Designing a nanobody against a PqqD family protein

The target was the HPr-rel-A system PqqD family protein of Sphingomonadales bacterium EhC05, possibly a single domain of it: MHEKYRLASSDALIHHDLDSMSLIFDRRSGITHMIADPVTAIIEVMGDAAASVAAIAEMLSSHFDVEQEVDVAEIVLARLEELRDLGLVQREGDG

The starting nanobody, numbered sequentially along its chain, was: QVQLVETGGGLVQAGGSLRLSCAASGSTSTLVAYGWFRQAPGKEREFVATIETITRKTYYADSVKGRFTISRDNGKNMVYLQMHSLKPEDTAIYYCAAANEDLIISVENYAYWGQGTQVTVSS

The predicted pose of the binder on its target:
């Protein structure tokens, strides 16, 4: 897939890491979201850049030496769409 | 669908060791975590250990830290719980579980469950 995703503006989101989860405060809505891996790992590998599902999946597979039976791309897609529904991620081409 | 089958339960003396196995089959490629839970008679099912499929991070209940180890077998869809220094209070039915959701230490986040295997620790 060539469609790219990016985090909502870095000025809008405040990240705070805990032991087993992370918090994201969205200044736009005033909502604090609790997230855990693999979502936390997805956000970390994206950083401030736009990336496709395939690129994110490759970065995760490389970084964590993920086993072949795990469908990393499908997991990444599902999680990115959940984040998009929350307004935390944008897919390029969103009008 | 995902099917989980636990093996390796049994009777063991206090201080002993036991290894539980869980064979996973079916549509397992999008699971994000495997876990072990346990239920003693008259008690609520409780979290024991979990392992994330992408990051390989592990988490343990305080009551088992340092005594139990969760692991996965590469390419076999097997999950293990290695138990050492067993105590009578570890006596329970142990369940293998699998999740496709993020917050993985709570019972309600696990969609798939095995039938359980009995572990009895005698004093």

All structures and binding outcomes here are computed predictions, and none was measured in an assay.

The first step changed the nanobody's valine 32 to isoleucine and leucine 103 to threonine. Val32, in CDR1, lay against the target's Pro38 and Ile75, while Leu103, in CDR3, only grazed its Met21. The pair ranked far worse, and no reliable bound structure emerged to show which substitution was responsible.

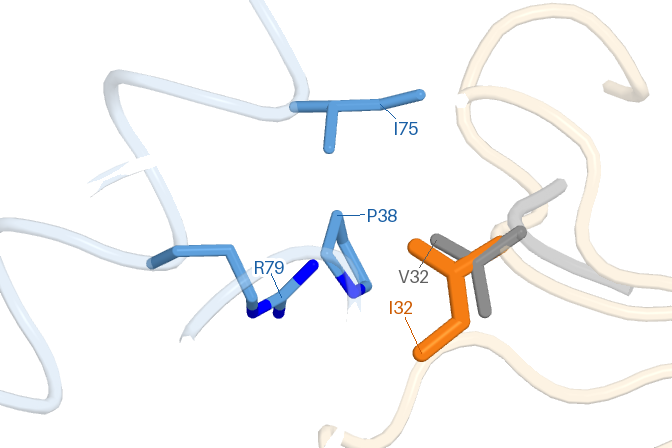
Valine 32 to isoleucine near the target's Pro38, Ile75 and Arg79, with the old side chain gray, the new one orange and target residues blue. Here and below, any dashes link polar atoms that lie close in one sampled model; the text follows the consensus of the predictions, so the two can differ.

Next came serine 29 to tyrosine and asparagine 100 to threonine. Ser29 shared a backbone hydrogen bond with the target's Asp71, and the backbone of Asn100 bonded to its Arg79. The predicted effect was strongly negative. The model could not place this binder with confidence, so the cause remained open.

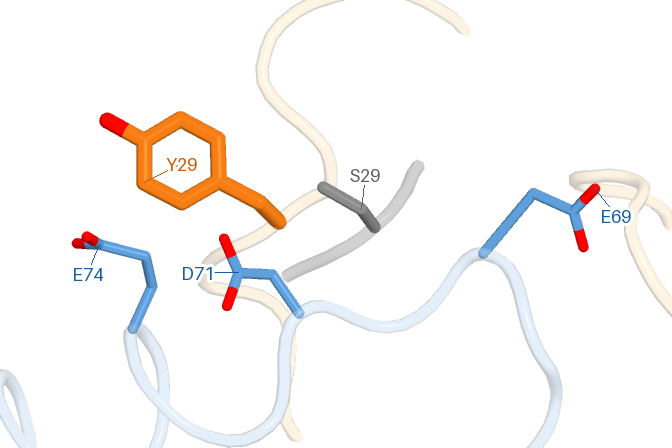
Serine 29 to tyrosine, with the target's Glu69, Asp71 and Glu74.

The third step took arginine 56 to lysine in CDR2, where the arginine hydrogen-bonded to the backbone of the target's Asp65. This was predicted to improve binding and became the best design so far. Lysine kept that bond and added a salt bridge to the target's Glu67. Its compact charged tip probably fitted this acidic loop better than arginine's broad, flat one.

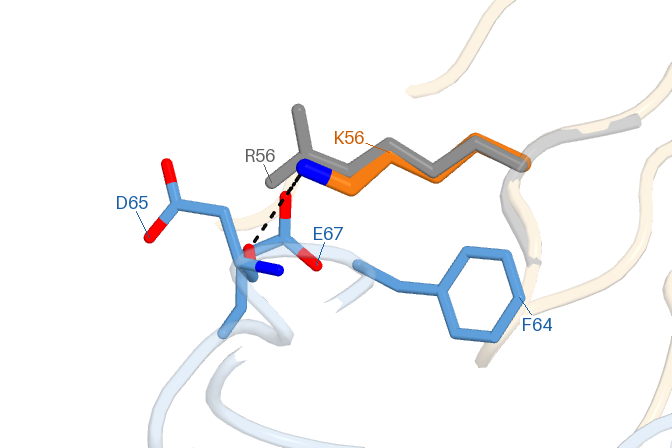
Arginine 56 to lysine, with the target's Phe64, Asp65 and Glu67.

Step four combined asparagine 100 to alanine with glutamate 101 to methionine. Asn100 had its backbone bond to the target's Arg79, and Glu101 sat near the target's similarly charged Glu82. These substitutions were expected to hurt badly. Removing a repulsion usually helps, but there was no dependable model of the complex to explain the loss.

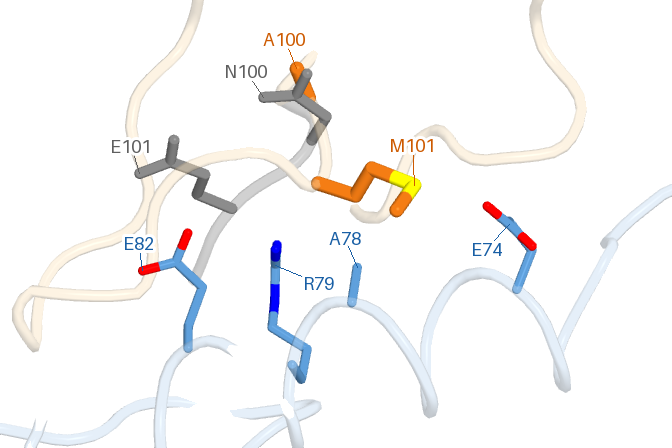
Asparagine 100 to alanine and glutamate 101 to methionine, with the target's Glu74, Ala78, Arg79 and Glu82.

Step five changed lysine 57 to arginine, at a CDR2 position that formed a salt bridge with the target's Asp37. It was predicted to be neutral and was not kept. Arginine preserved the bridge and also rested against Asp37, but the binder's Lys56 and Asn74 lost contact with the target's Glu67. Gains and losses may have cancelled.

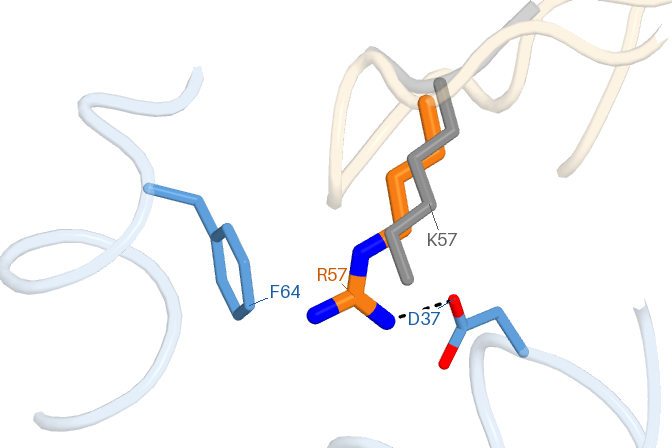
Lysine 57 to arginine, with the target's Asp37 and Phe64.

In step six, glutamate 52 to valine accompanied lysine 57 to arginine. Glu52 pressed against the target's Asp37, negative charge beside negative charge, while Lys57 bridged to that same aspartate. The design ranked far better, and both substitutions were carried forward.

Val52 nestled against the target's Asp37 and Pro38, and Arg57 now lay on its Phe64. The binder's Thr55 gained a hydrogen bond to Asp37, Tyr59 settled against that residue, and Ile54 reached the target's Val72. Since Arg57 alone had been neutral, the likeliest explanation was that valine removed the repulsion and let CDR2 seat more snugly, though the two substitutions may have cooperated.

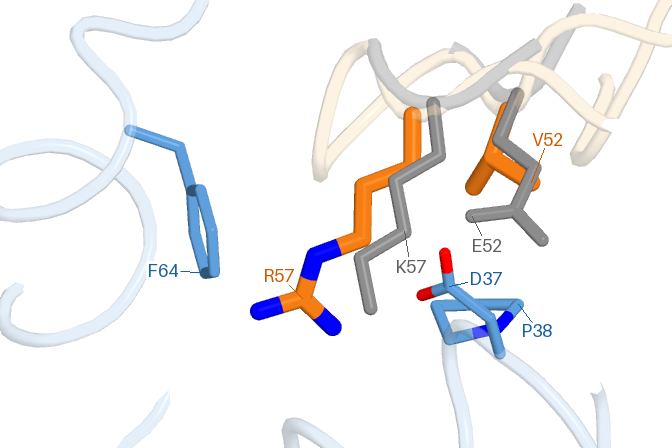
Glutamate 52 to valine and lysine 57 to arginine, with the target's Asp37, Pro38 and Phe64.

Step seven turned threonine 53 to tyrosine. The threonine only brushed the target's Val70 and Ile75. The substitution was predicted to impair binding severely. Tyrosine made just a glancing contact with the target's Glu67, and although the binder's Gly75 gained a backbone bond to Glu69, Ile54 left Val72 and Lys56 lost its bond to the Phe64 backbone. The bulky ring may have displaced the loop.

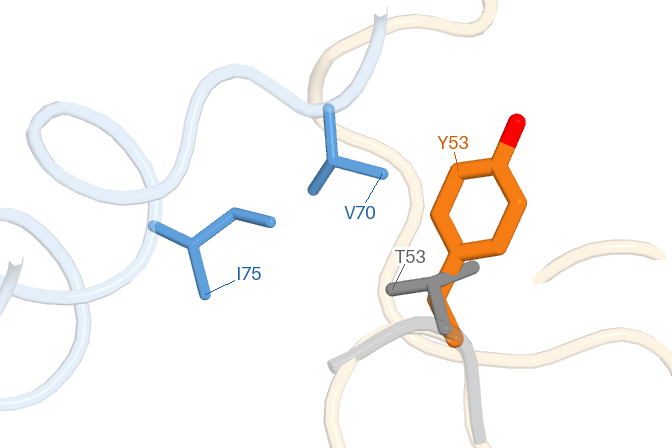
Threonine 53 to tyrosine, with the target's Val70 and Ile75.

Step eight brought leucine 31 to arginine, valine 52 to alanine, lysine 56 to serine and isoleucine 105 to arginine. Leu31 and Ile105 skimmed the target's Ile75 and Met21, respectively. Val52 covered Asp37 and Pro38, and Lys56 held the target loop at Phe64, Asp65 and Glu67. The set was predicted to be highly deleterious.

Ala52 no longer reached Pro38, Ser56 made no lasting contact, and Arg31 stayed peripheral. Arg105 bonded to the target's Ser20, and Arg57 bridged to its Asp37 and Glu44, but these gains apparently could not offset the losses around the shortened CDR2 side chains.

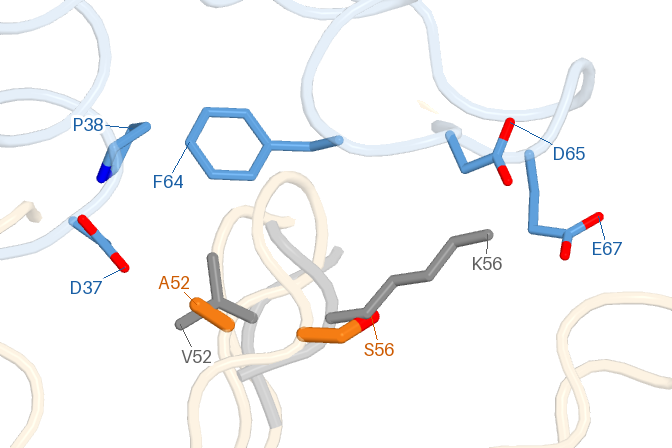
Valine 52 to alanine and lysine 56 to serine, with the target's Asp37, Pro38, Phe64, Asp65 and Glu67.

The ninth step comprised serine 29 to phenylalanine, valine 32 to serine, threonine 55 to methionine and lysine 56 to arginine. On the target, Ser29 engaged Asp71, Val32 touched Pro38, Thr55 met Asp37 and Phe64, and Lys56 gripped the acidic loop. The result ranked far worse, with no trustworthy binding arrangement. Only the return to arginine had separate evidence against it, from step three.

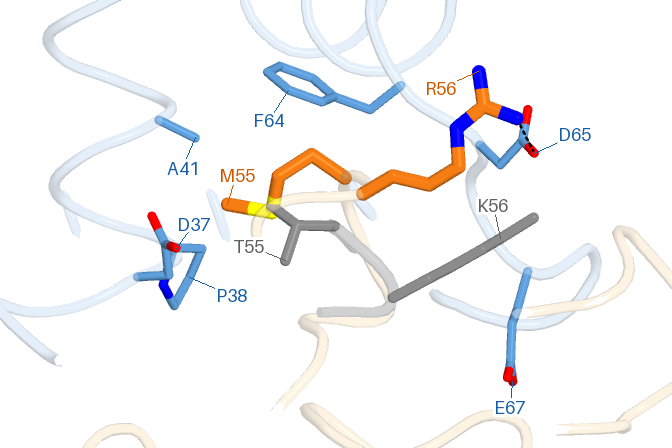
Threonine 55 to methionine and lysine 56 to arginine, with the target's Asp37, Phe64, Asp65 and Glu67.

Step ten changed only asparagine 100 to leucine, at the residue bonded to the target's Arg79. It ranked about the same and was set aside. The hydrogen bond survived, presumably because it came from the binder's backbone and did not need the asparagine side chain.

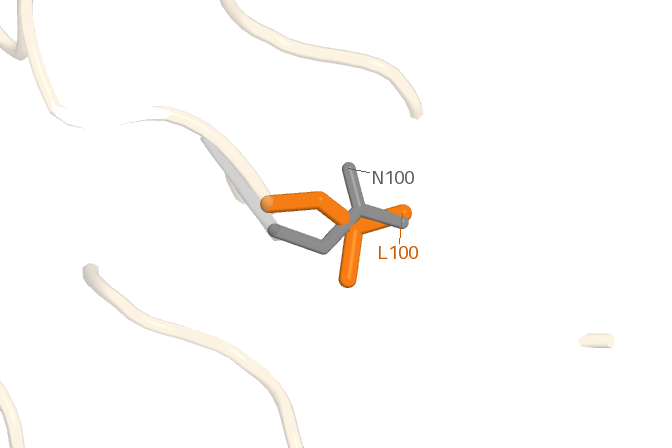
Asparagine 100 to leucine, with no target residue close enough to draw.

Step eleven joined threonine 30 to valine, threonine 55 to glutamate, aspartate 102 to isoleucine and leucine 103 to phenylalanine. Thr30 rested on the target's Glu74, and Thr55 bonded to Asp37 while touching Phe64. Asp102 lay on Val39 near the like-charged Glu82, and Leu103 now contacted Met34. Together they were expected to hurt greatly.

Val30 kept its contact, Ile102 leaned on Val39 and Glu82, and Phe103 extended to Ile35. Glu55 also touched more of the target, but it traded the hydrogen bond for a negative charge beside Asp37. That repulsion was a plausible cause, although it was not tested alone.

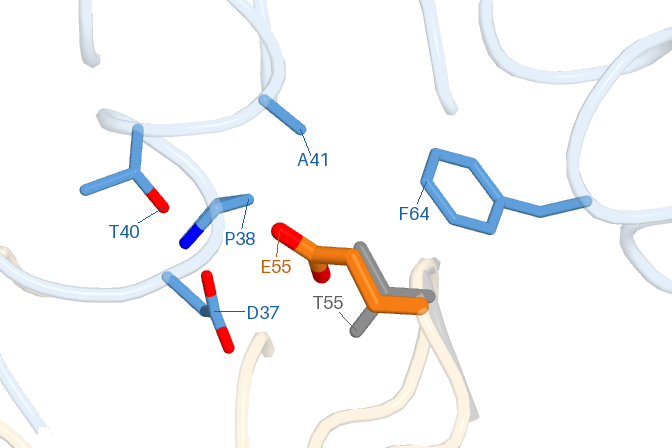
Threonine 55 to glutamate, with the target's Asp37, Pro38, Ala41 and Phe64.

Step twelve took arginine 57 to isoleucine, replacing a side chain that lay against the target's Phe64. The predicted effect was sharply negative. Isoleucine left Phe64 and scarcely reached Asp37, and the binder's Tyr59, Asn74 and Leu103 also lost contacts. This position seemed to need the reach or positive charge that lysine and arginine share.

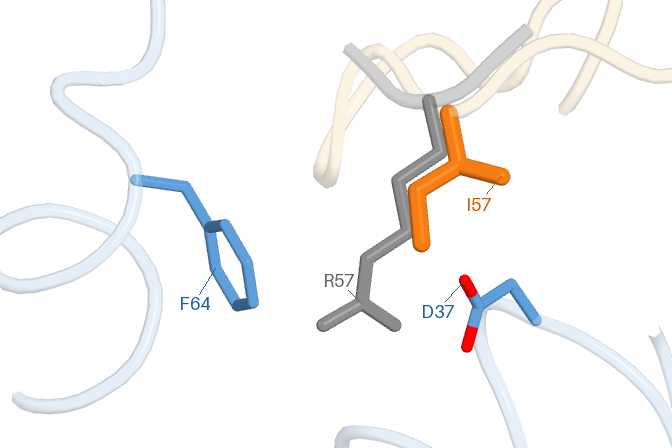
Arginine 57 to isoleucine, with the target's Asp37 and Phe64.

Step thirteen made isoleucine 54 to valine, threonine 55 to isoleucine, tyrosine 59 to phenylalanine and asparagine 100 to leucine. Ile54 sat against the target's Leu60, Val72 and Ile75, Thr55 and Tyr59 both hydrogen-bonded to Asp37, and Asn100 bonded to Arg79. The combination ranked far worse and gave no convincing complex. Leu100 alone had been neutral, so suspicion fell on the smaller hydrophobic side chain and the hydroxyl groups removed beside Asp37.

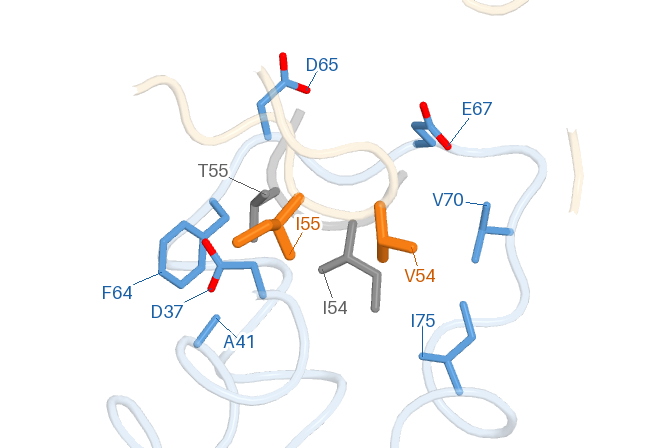
Isoleucine 54 to valine and threonine 55 to isoleucine, with the target's Asp37, Phe64, Val70 and Ile75.

In step fourteen, the substitutions were threonine 30 to methionine, isoleucine 54 to tryptophan, leucine 103 to tyrosine and isoleucine 104 to arginine. The old residues contacted, in order, the target's Glu74, the hydrophobic patch around Ile75, Met34 and, faintly, Asp37. Binding was predicted to be greatly impaired. Tryptophan may have been too large for the patch, but the binder's placement was too uncertain to tell.

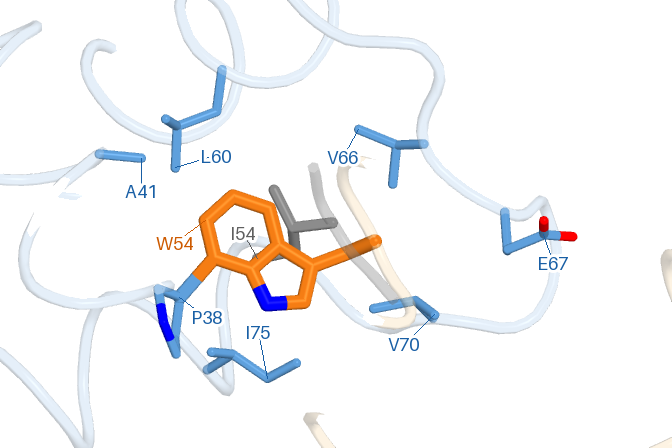
Isoleucine 54 to tryptophan, with the target's Pro38, Leu60, Val70 and Ile75.

Step fifteen paired threonine 53 to lysine with leucine 103 to valine. Thr53 was at the fringe of the target's Val70 and Ile75, and Leu103 rested on its Met34. The pair was predicted to be neutral and was not retained. Lys53 formed a salt bridge with the target's Glu69, while Val103 lost Met34 and merely grazed Ala36, so one change perhaps offset the other.

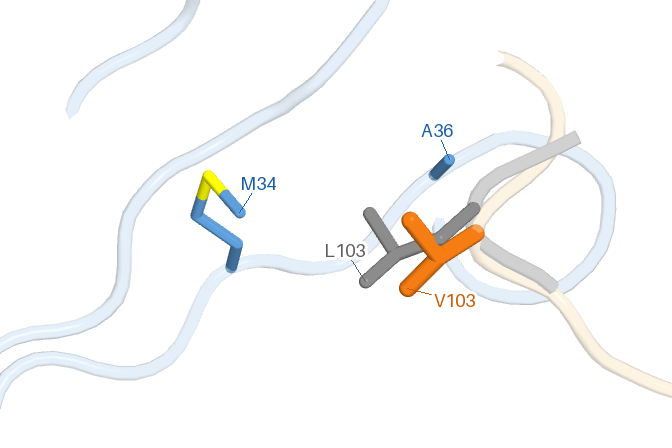
Leucine 103 to valine, with the target's Met34 and Ala36.

Step sixteen altered CDR3 with asparagine 100 to leucine, glutamate 101 to serine, asparagine 109 to glycine and alanine 111 to proline. Asn100 bonded to the target's Arg79, Glu101 brushed it, and the other two had no stable target contact. This was predicted to be beneficial, and all four entered the best design so far.

The Arg79 contacts persisted, Asp102 came to rest on the target's Ala36, and Leu103 left Met34. These shifts did not clearly explain the gain. With Leu100 neutral alone, a reshaped loop or less negative charge near an acidic target may have contributed.

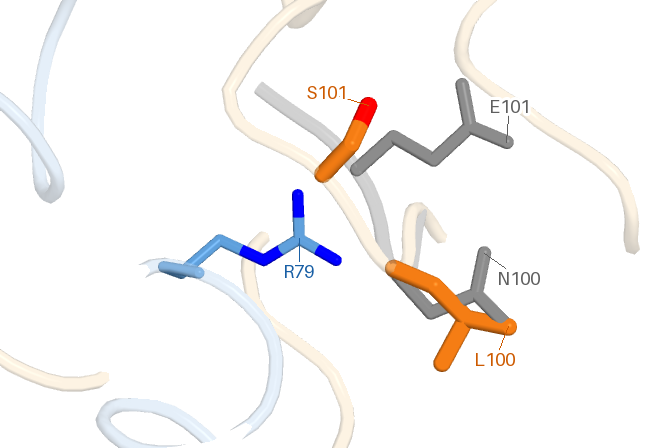
Asparagine 100 to leucine and glutamate 101 to serine, with the target's Arg79.

Step seventeen changed threonine 55 to serine. The threonine hydrogen-bonded to the target's Asp37 and fitted against both it and Phe64. This ranked worse and was dropped. Serine kept the bond and the Phe64 contact but no longer packed against Asp37. Despite new salt bridges from the binder's Arg57 and Lys65, threonine's methyl group appeared to matter for a close fit.

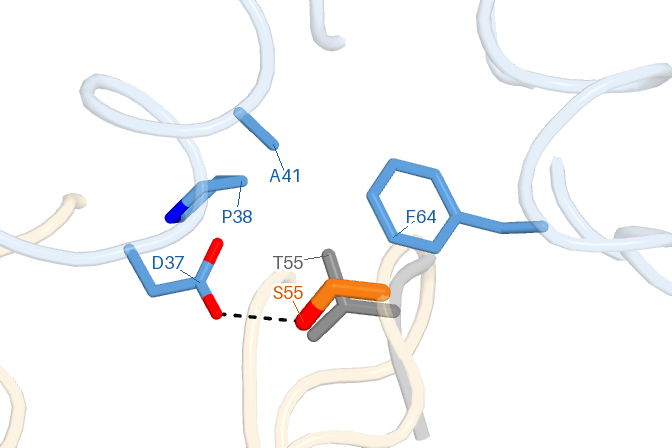
Threonine 55 to serine, with the target's Asp37, Pro38, Ala41 and Phe64.

The overall best design came from step sixteen and carried Val52, Lys56, Arg57, Leu100, Ser101, Gly109 and Pro111. It ranked far better than the start, and its interface was predicted with confidence. Its sequence was: QVQLVETGGGLVQAGGSLRLSCAASGSTSTLVAYGWFRQAPGKEREFVATIVTITKRTYYADSVKGRFTISRDNGKNMVYLQMHSLKPEDTAIYYCAAALSDLIISVEGYPYWGQGTQVTVSS

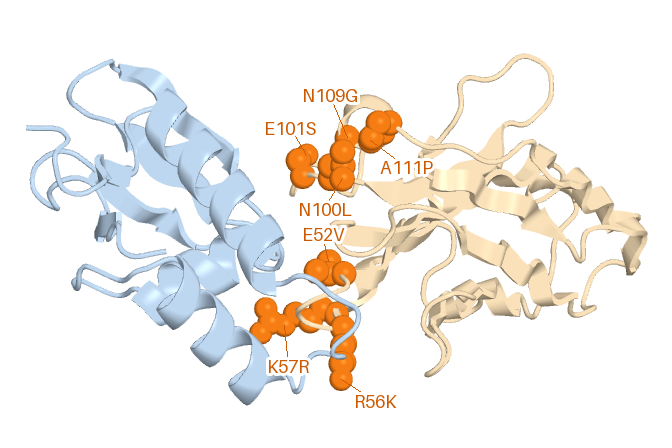
The final complex, with the target pale blue, the binder pale orange and side chains that differ from the start as orange spheres.

The predictions favored a binder whose CDR2 carried the interface. Around the target's Asp37 and Pro38, they preferred a small hydrophobic valine at binder position 52, with threonine at 55 and tyrosine at 59 supplying hydrogen bonds. Isoleucine at 54 covered the target's Val72 and Ile75, lysine at 56 suited the acidic loop at Asp65 and Glu67, and a long, positive side chain at 57 lay on Phe64. In support, the binder's Ser29, Thr30 and Val32 met Asp71, Glu74 and Pro38, while Leu100 and Asp102 met Arg79, Ala36 and Val39.

The predictions argued against negative charge beside the target's Asp37, a bulky ring at binder position 53, serine at 55 and isoleucine at 57. Changes at 29, 32, 54 and 59 were tried only in combinations that ranked far worse, which called for caution there. Extra salt bridges did not reliably improve the ranking, and the favored designs preserved the close fit of CDR2.